# Side-chain swaps in a nanobody against UPF0250 protein DD827_04520

The target is UPF0250 protein DD827_04520 from Gammaproteobacteria.

Target sequence: MTEETENCEEDTLFEFPCEFPIKVMGADQEKLSEVLREALQQHSPECVDREFTLRPSSKGRFVGITVTITATSKPQLDAIYQALSDSKEVLVAL

Starting nanobody, numbered sequentially along the chain: EVQLVESGGGLVQAGGSLRLSCVASGITIDDDFMAWYRQPPGNERDWVATIEDEDTYEADSVKGRFTVSRDNAKNTLYLQMNSLEPEDTATYYCWDLDDDIWGQGTLVTVSS

The predicted pose of the binder on its target:
Amino acid sequence: MTEETENCEEDTLFEFPCEFPIKVMGADQEKLSEVLREALQQHSPECVDREFTLRPSSKGRFVGITVTITATSKPQLDAIYQALSDSKEVLVAL
Amino acid sequence: EVQLVESGGGLVQAGGSLRLSCVASGITIDDDFMAWYRQPPGNERDWVATIEDEDTYEADSVKGRFTVSRDNAKNTLYLQMNSLEPEDTATYYCWDLDDDIWGQGTLVTVSS
């Protein structure tokens, strides 16, 4: 099953902790994985060893990586997404 | 020639609906990662929605109102926009991530 169900609805972001799927896309799988792990190490260290689900793009030029974390606050999520958006290896963060 | 062409934009009153189309030529979009972005007047381009195979993702500001879909037989990506608000006024662009190609955009104006 590749579909990720988001447990953090807009109105439920006030109800931490929650399970939150983070999806990133980039061209280099190894570097993309490193960037994602580093963001987790810094901002969600209890989730740094979580399993990554990989999904190559239809033409094989990009890979999507999904990790579900236990989000504990909105500032935590914002910090993770900021770290991801700062990296040139991350083309898309959802 | 490879291109994506958006259409279906126009002037609509708040609360109305529009369906945008993005027709691809010179490439196939089957199962490509594709997205809709929008650029409000005087602002930067914002993410709206993404489709990956059959999975869809929407920005919080449009969730529940906009639906992205794809018709592989017509090589076309769609954005169904319901319950439009003046804040949805923007030029809407489609993007094929796999081929790294953008359309030229279609203007949506939502009046109150």

Every structure and binding effect described here is predicted by computation, not measured.

## CDR2 position 50 and the CDR1 and CDR3 contacts

Swapping the binder's Thr50 to Asp scores below the parent, here the starting design. Thr50 only grazes the target's Leu94, and with Asp the complex cannot be modelled reliably. A charge is probably unwelcome beside this hydrophobic residue.

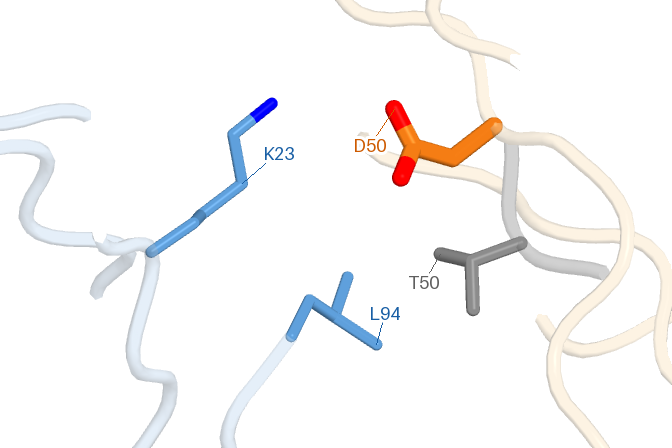
Thr50 to Asp near target Lys23 and Leu94, with the old side chain gray, the new one orange and target residues blue. The close-ups each come from a single predicted structure, whose polar contacts are dashed; the discussion ignores those that don't recur across predictions.

Asp32 to Phe, paired with Leu97 to Ala, also scores below the parent. Asp32 hydrogen-bonds to the target's Ser58 and forms a salt bridge with its Lys59, while Leu97 rests against its Phe62. The variant's placement is uncertain, and either swap could be responsible.

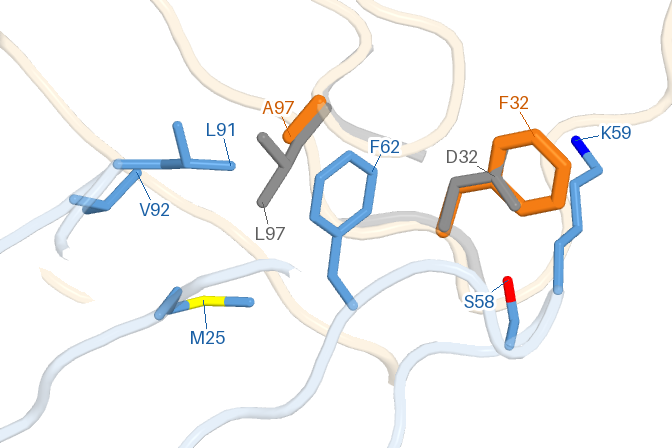
Asp32 to Phe and Leu97 to Ala, overlaid on the earlier pose, with target Ser58, Lys59 and Phe62.

With Asp98 to Tyr, the variant scores below the parent. Asp98 hydrogen-bonds to the target's Ser57 and the backbone of its Lys59. Tyr leaves the binding mode unresolved, perhaps because a large ring cannot fit where a short carboxylate does.

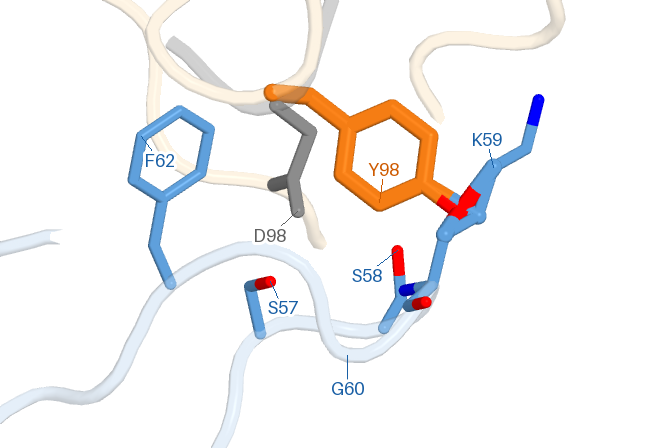
Asp98 to Tyr beside target Ser57, Ser58 and Lys59.

Leu97 to Phe scores below the parent too. Leucine's contact with the target's Phe62 gives way to an unreliable model, suggesting that shape matters here as well as hydrophobicity.

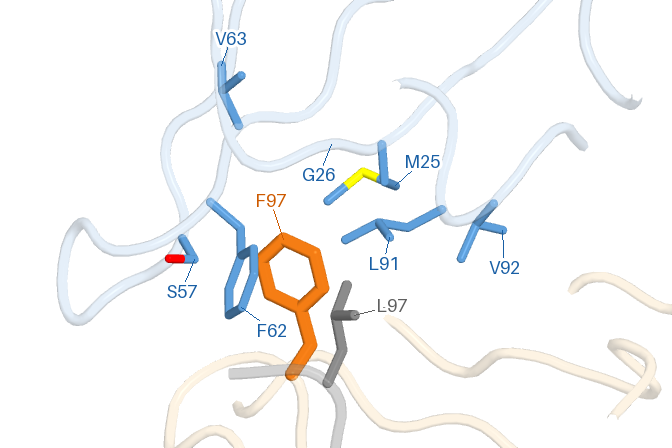
Leu97 to Phe among target Met25, Phe62 and Val92.

Thr50 to Ile scores above the parent and replaces it. Where Thr only skims the target's Leu94, Ile nestles against its Met25 and Val92, so trading a hydroxyl for more hydrocarbon appears to suit this nonpolar patch. The binder's Trp47 also reaches Val92, and Leu97 and Asp100 engage the target's Arg61, although Thr28 loses its backbone hydrogen bond to target Lys59.

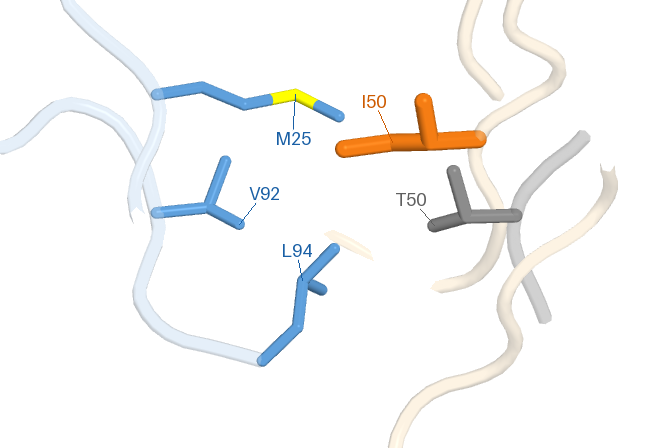
Thr50 to Ile with target Met25, Val92 and Leu94.

## Tyr57 and the margins of the interface

The Tyr57 to Leu variant scores far below the parent. This CDR2 tyrosine lies against the target's Lys23 and Leu94, and with Leu no dependable arrangement emerges. The broad ring may cover that surface better than a branched chain can.

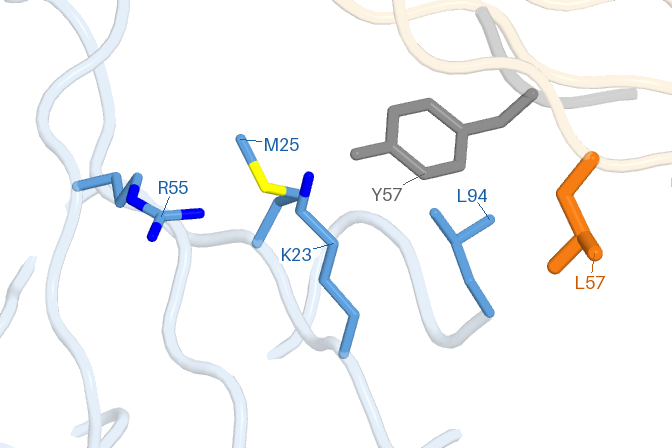
Tyr57 to Leu near target Lys23 and Leu94.

Next door, Glu58 to Tyr scores about level with the parent and is not kept. Neither side chain touches the target consistently.

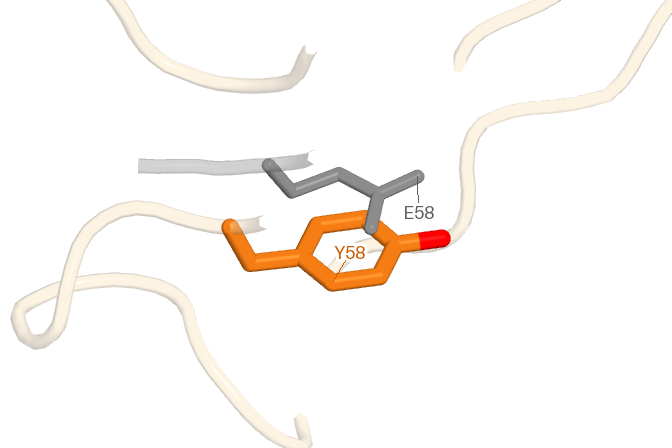
Glu58 to Tyr, with no target residue close enough to draw.

Thr28 to Gln, in CDR1, likewise scores on a par with the parent, which stays. Thr28 now only brushes the target's Lys59 and Gln finds no lasting partner, so little seems to be at stake.

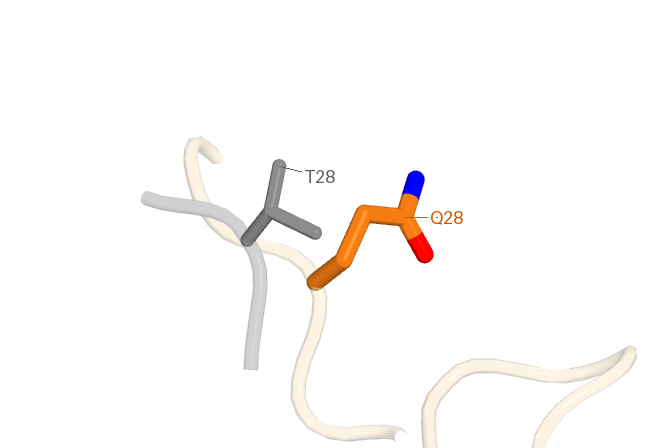
Thr28 to Gln, with no target residue within drawing range.

Together, Asp31 to Gly and Asp100 to Gln score far above the parent, and both are carried forward. In CDR1, the backbone hydrogen bond from position 31 to the target's Ser58 fades to a glancing contact. In CDR3, Asp100's salt bridge with target Arg61 is exchanged for Gln100 leaning on target Phe62.

Elsewhere, Thr28 regains its bond to target Lys59, Phe33 shifts from target Ser57 to Val92, Trp47 leaves Val92, and Ile50 trades target Met25 for Leu94. The binder may be settling into a better fit, but neither swap can be credited alone.

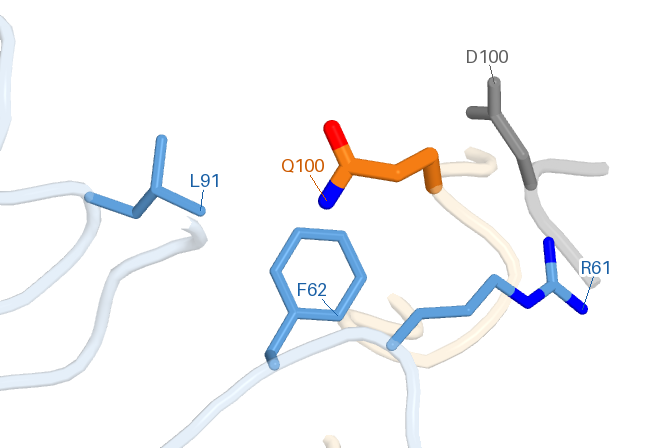
Asp100 to Gln with target Arg61, Phe62 and Leu91.

On this background, Glu58 to Tyr scores above the parent and is adopted. Position 58 still has no persistent partner on the target, so the contacts do not explain the gain.

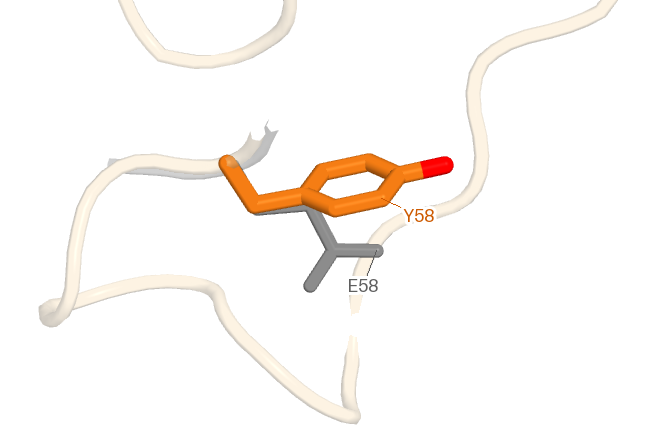
Glu58 to Tyr, again with no target residue near enough to show.

## CDR3 and CDR2 at the target's Phe62, Arg55 and Lys23

Gln100 to Val scores far below the parent. Gln lies against the target's Phe62, whereas Val merely skims its Arg61, plausibly because it is too short to reach the ring. The binder's Thr28 and Asp32 also lose contacts with target Lys59, and Phe33 parts from target Val92.

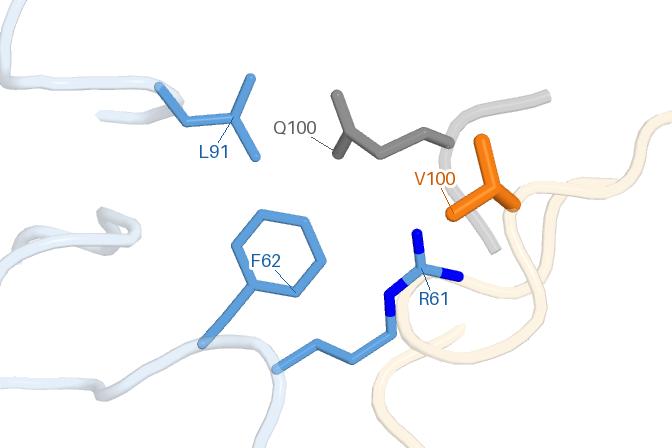
Gln100 to Val near target Arg61 and Phe62.

Shortening Glu52 to Asp gives a variant that scores below the parent. Both acids form salt bridges with the target's Lys23 and Arg55, but only Glu also lies along Arg55. Trp47's hydrogen bond to the target's Ala93 backbone disappears, as do links from Asp98 and Asp99 to target Ser58 and Arg61. Length, as well as charge, appears to count.

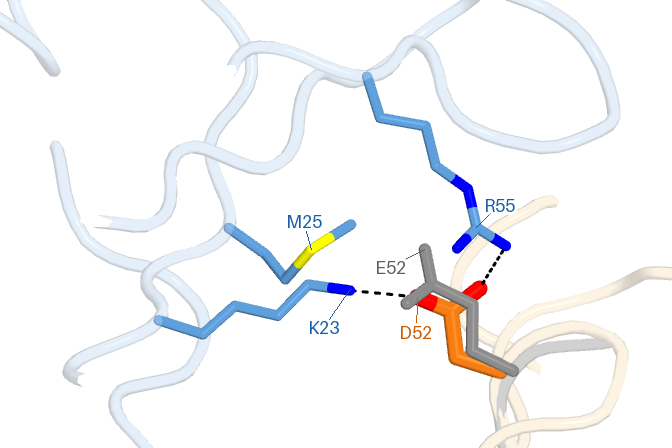
Glu52 to Asp with target Lys23 and Arg55.

Tyr57 to Val scores far below the parent. The ring's contact with the target's Leu94 is replaced by an uncertain complex, as with Leu, which supports the inference that smaller aliphatic groups cannot stand in for it.

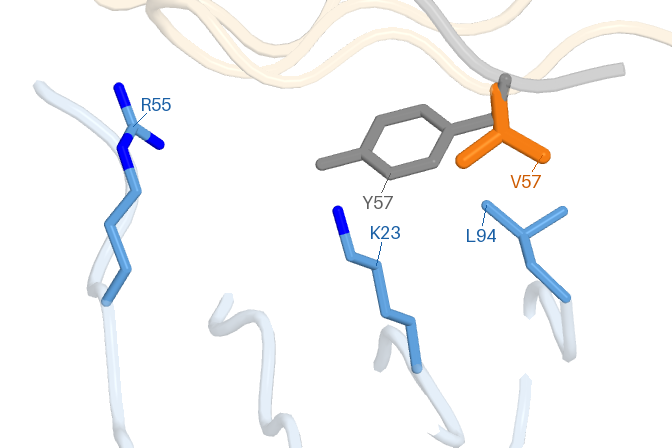
Tyr57 to Val near target Lys23, Arg55 and Leu94.

Reversing a charge with Glu52 to Arg also scores far below the parent. Glu pairs with the target's Lys23 and Arg55, while the Arg variant cannot be placed with confidence. Repulsion among positive side chains is the likely cause.

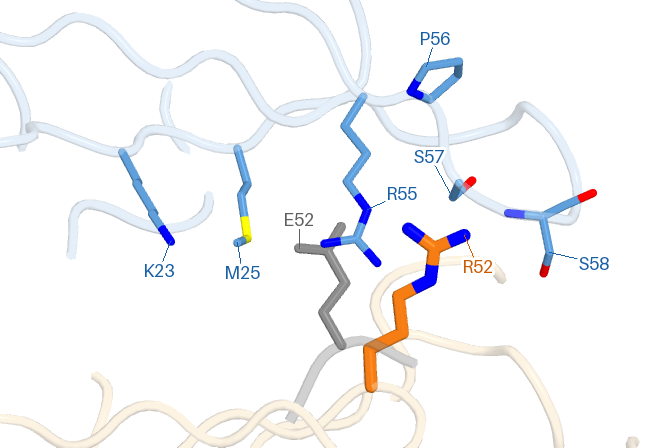
Glu52 to Arg beside target Lys23 and Arg55.

Combining Thr28 to Asn with Leu97 to Thr scores far below the parent. Position 28 loses its backbone hydrogen bond to the target's Lys59. Leu97 spans target Met25 and Phe62, but the smaller Thr keeps only Phe62. The binder's Trp95 and Gln100 also lose their holds on target Val92 and Phe62, respectively. Poorer hydrophobic filling may contribute, though the swaps are not separated.

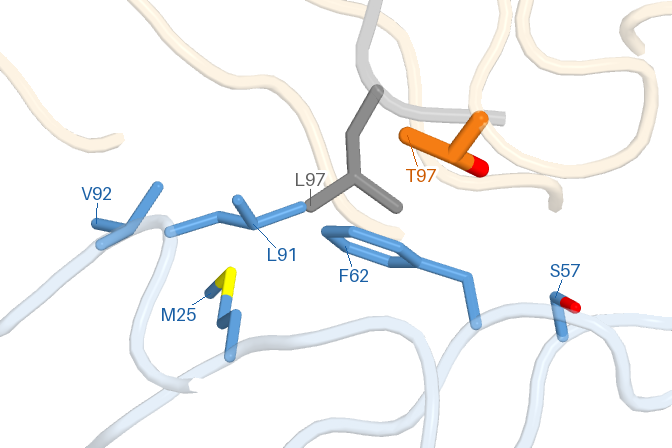
Leu97 to Thr among target Met25, Phe62 and Val92.

## Binder positions 99, 53 and 50

For Asp99 to Pro, the variant scores far below the parent. Asp99 forms salt bridges with the target's Lys59 and Arg61, whereas Pro only grazes its Leu91. Neighbouring Asp98 loses hydrogen bonds to target Ser57 and Ser58, and Trp95 leaves target Val92, so proline may distort CDR3 as well as remove a charge.

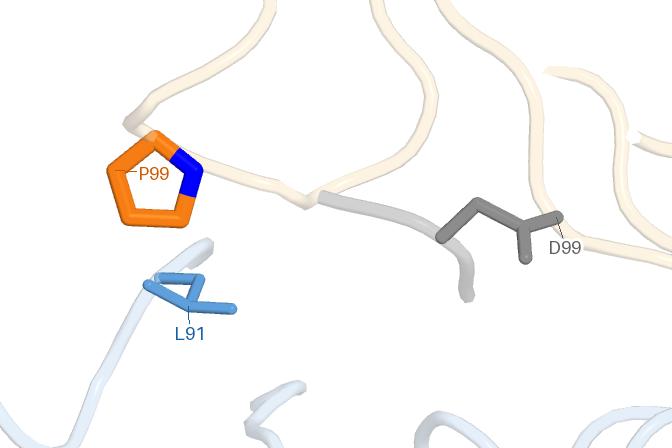
Asp99 to Pro near target Leu91, with the old binder overlaid on the new pose.

Asp53 to Pro scores far below the parent as well. In the parent, Asp53 has only a faint contact with the target's Arg55, and Pro has no stable one. The binder's Glu54 picks up a salt bridge to Arg55, but Glu52 no longer lies along that residue, and Phe33 and Trp47 lose contacts with target Val92 and Ala93. This suggests that proline's constrained backbone disturbs CDR2.

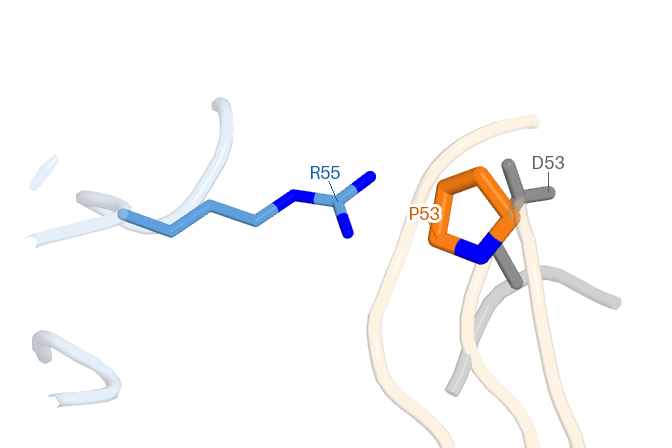
Asp53 to Pro beside target Arg55.

Ile50 to Val with Asp99 to Ile scores below the parent. Val retains the contact with the target's Leu94, but Ile99 forfeits the salt bridges to its Lys59 and Arg61, and Asp98 loses hydrogen bonds to the target backbone. The missing charge is a plausible cause, although neither swap is tested alone.

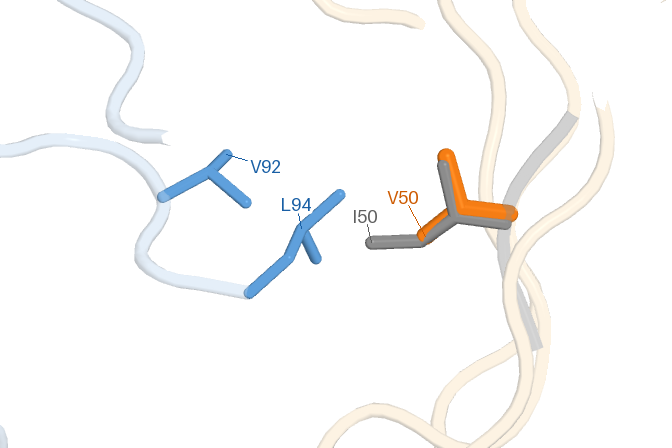
Ile50 to Val with target Val92 and Leu94.

## What the target wants from a binder

The best design carries Asp31 to Gly, Thr50 to Ile, Glu58 to Tyr and Asp100 to Gln. It scores far above the starting nanobody, and its interface is modelled with confidence.

Final sequence: EVQLVESGGGLVQAGGSLRLSCVASGITIDGDFMAWYRQPPGNERDWVAIIEDEDTYYADSVKGRFTVSRDNAKNTLYLQMNSLEPEDTATYYCWDLDDQIWGQGTLVTVSS

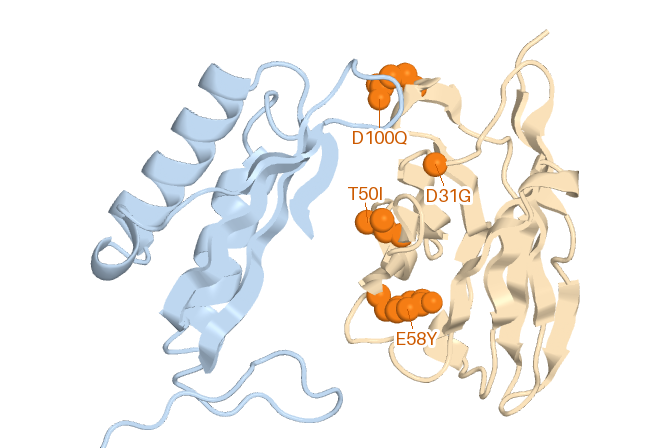
The whole final complex, with the target pale blue, the binder pale orange and side chains that differ from the start as orange spheres.

The predictions favor nonpolar and aromatic side chains over the target's Met25, Phe62, Val92 and Leu94. In the binder these are Ile50, Tyr57 and Leu97, along with the untested Phe33, Trp47 and Trp95. Position 100 does better with Gln, which reaches Phe62, than with Val.

Around that patch, the predictions favor acids facing the target's basic residues. The binder's Glu52 and Asp55 meet Arg55, with Glu52 also reaching Lys23. Its Asp32, Asp98 and Asp99 hold the target loop from Ser57 to Arg61 through hydrogen bonds and salt bridges. Binder Gly31 is supported only in combination with Gln100, and Tyr58 helps in just one background.

The predictions argue against Asp at binder position 50, a shorter acid or a positive charge at 52, smaller aliphatic groups at 57, Phe at 97, Tyr at 98, and proline at 53 or 99.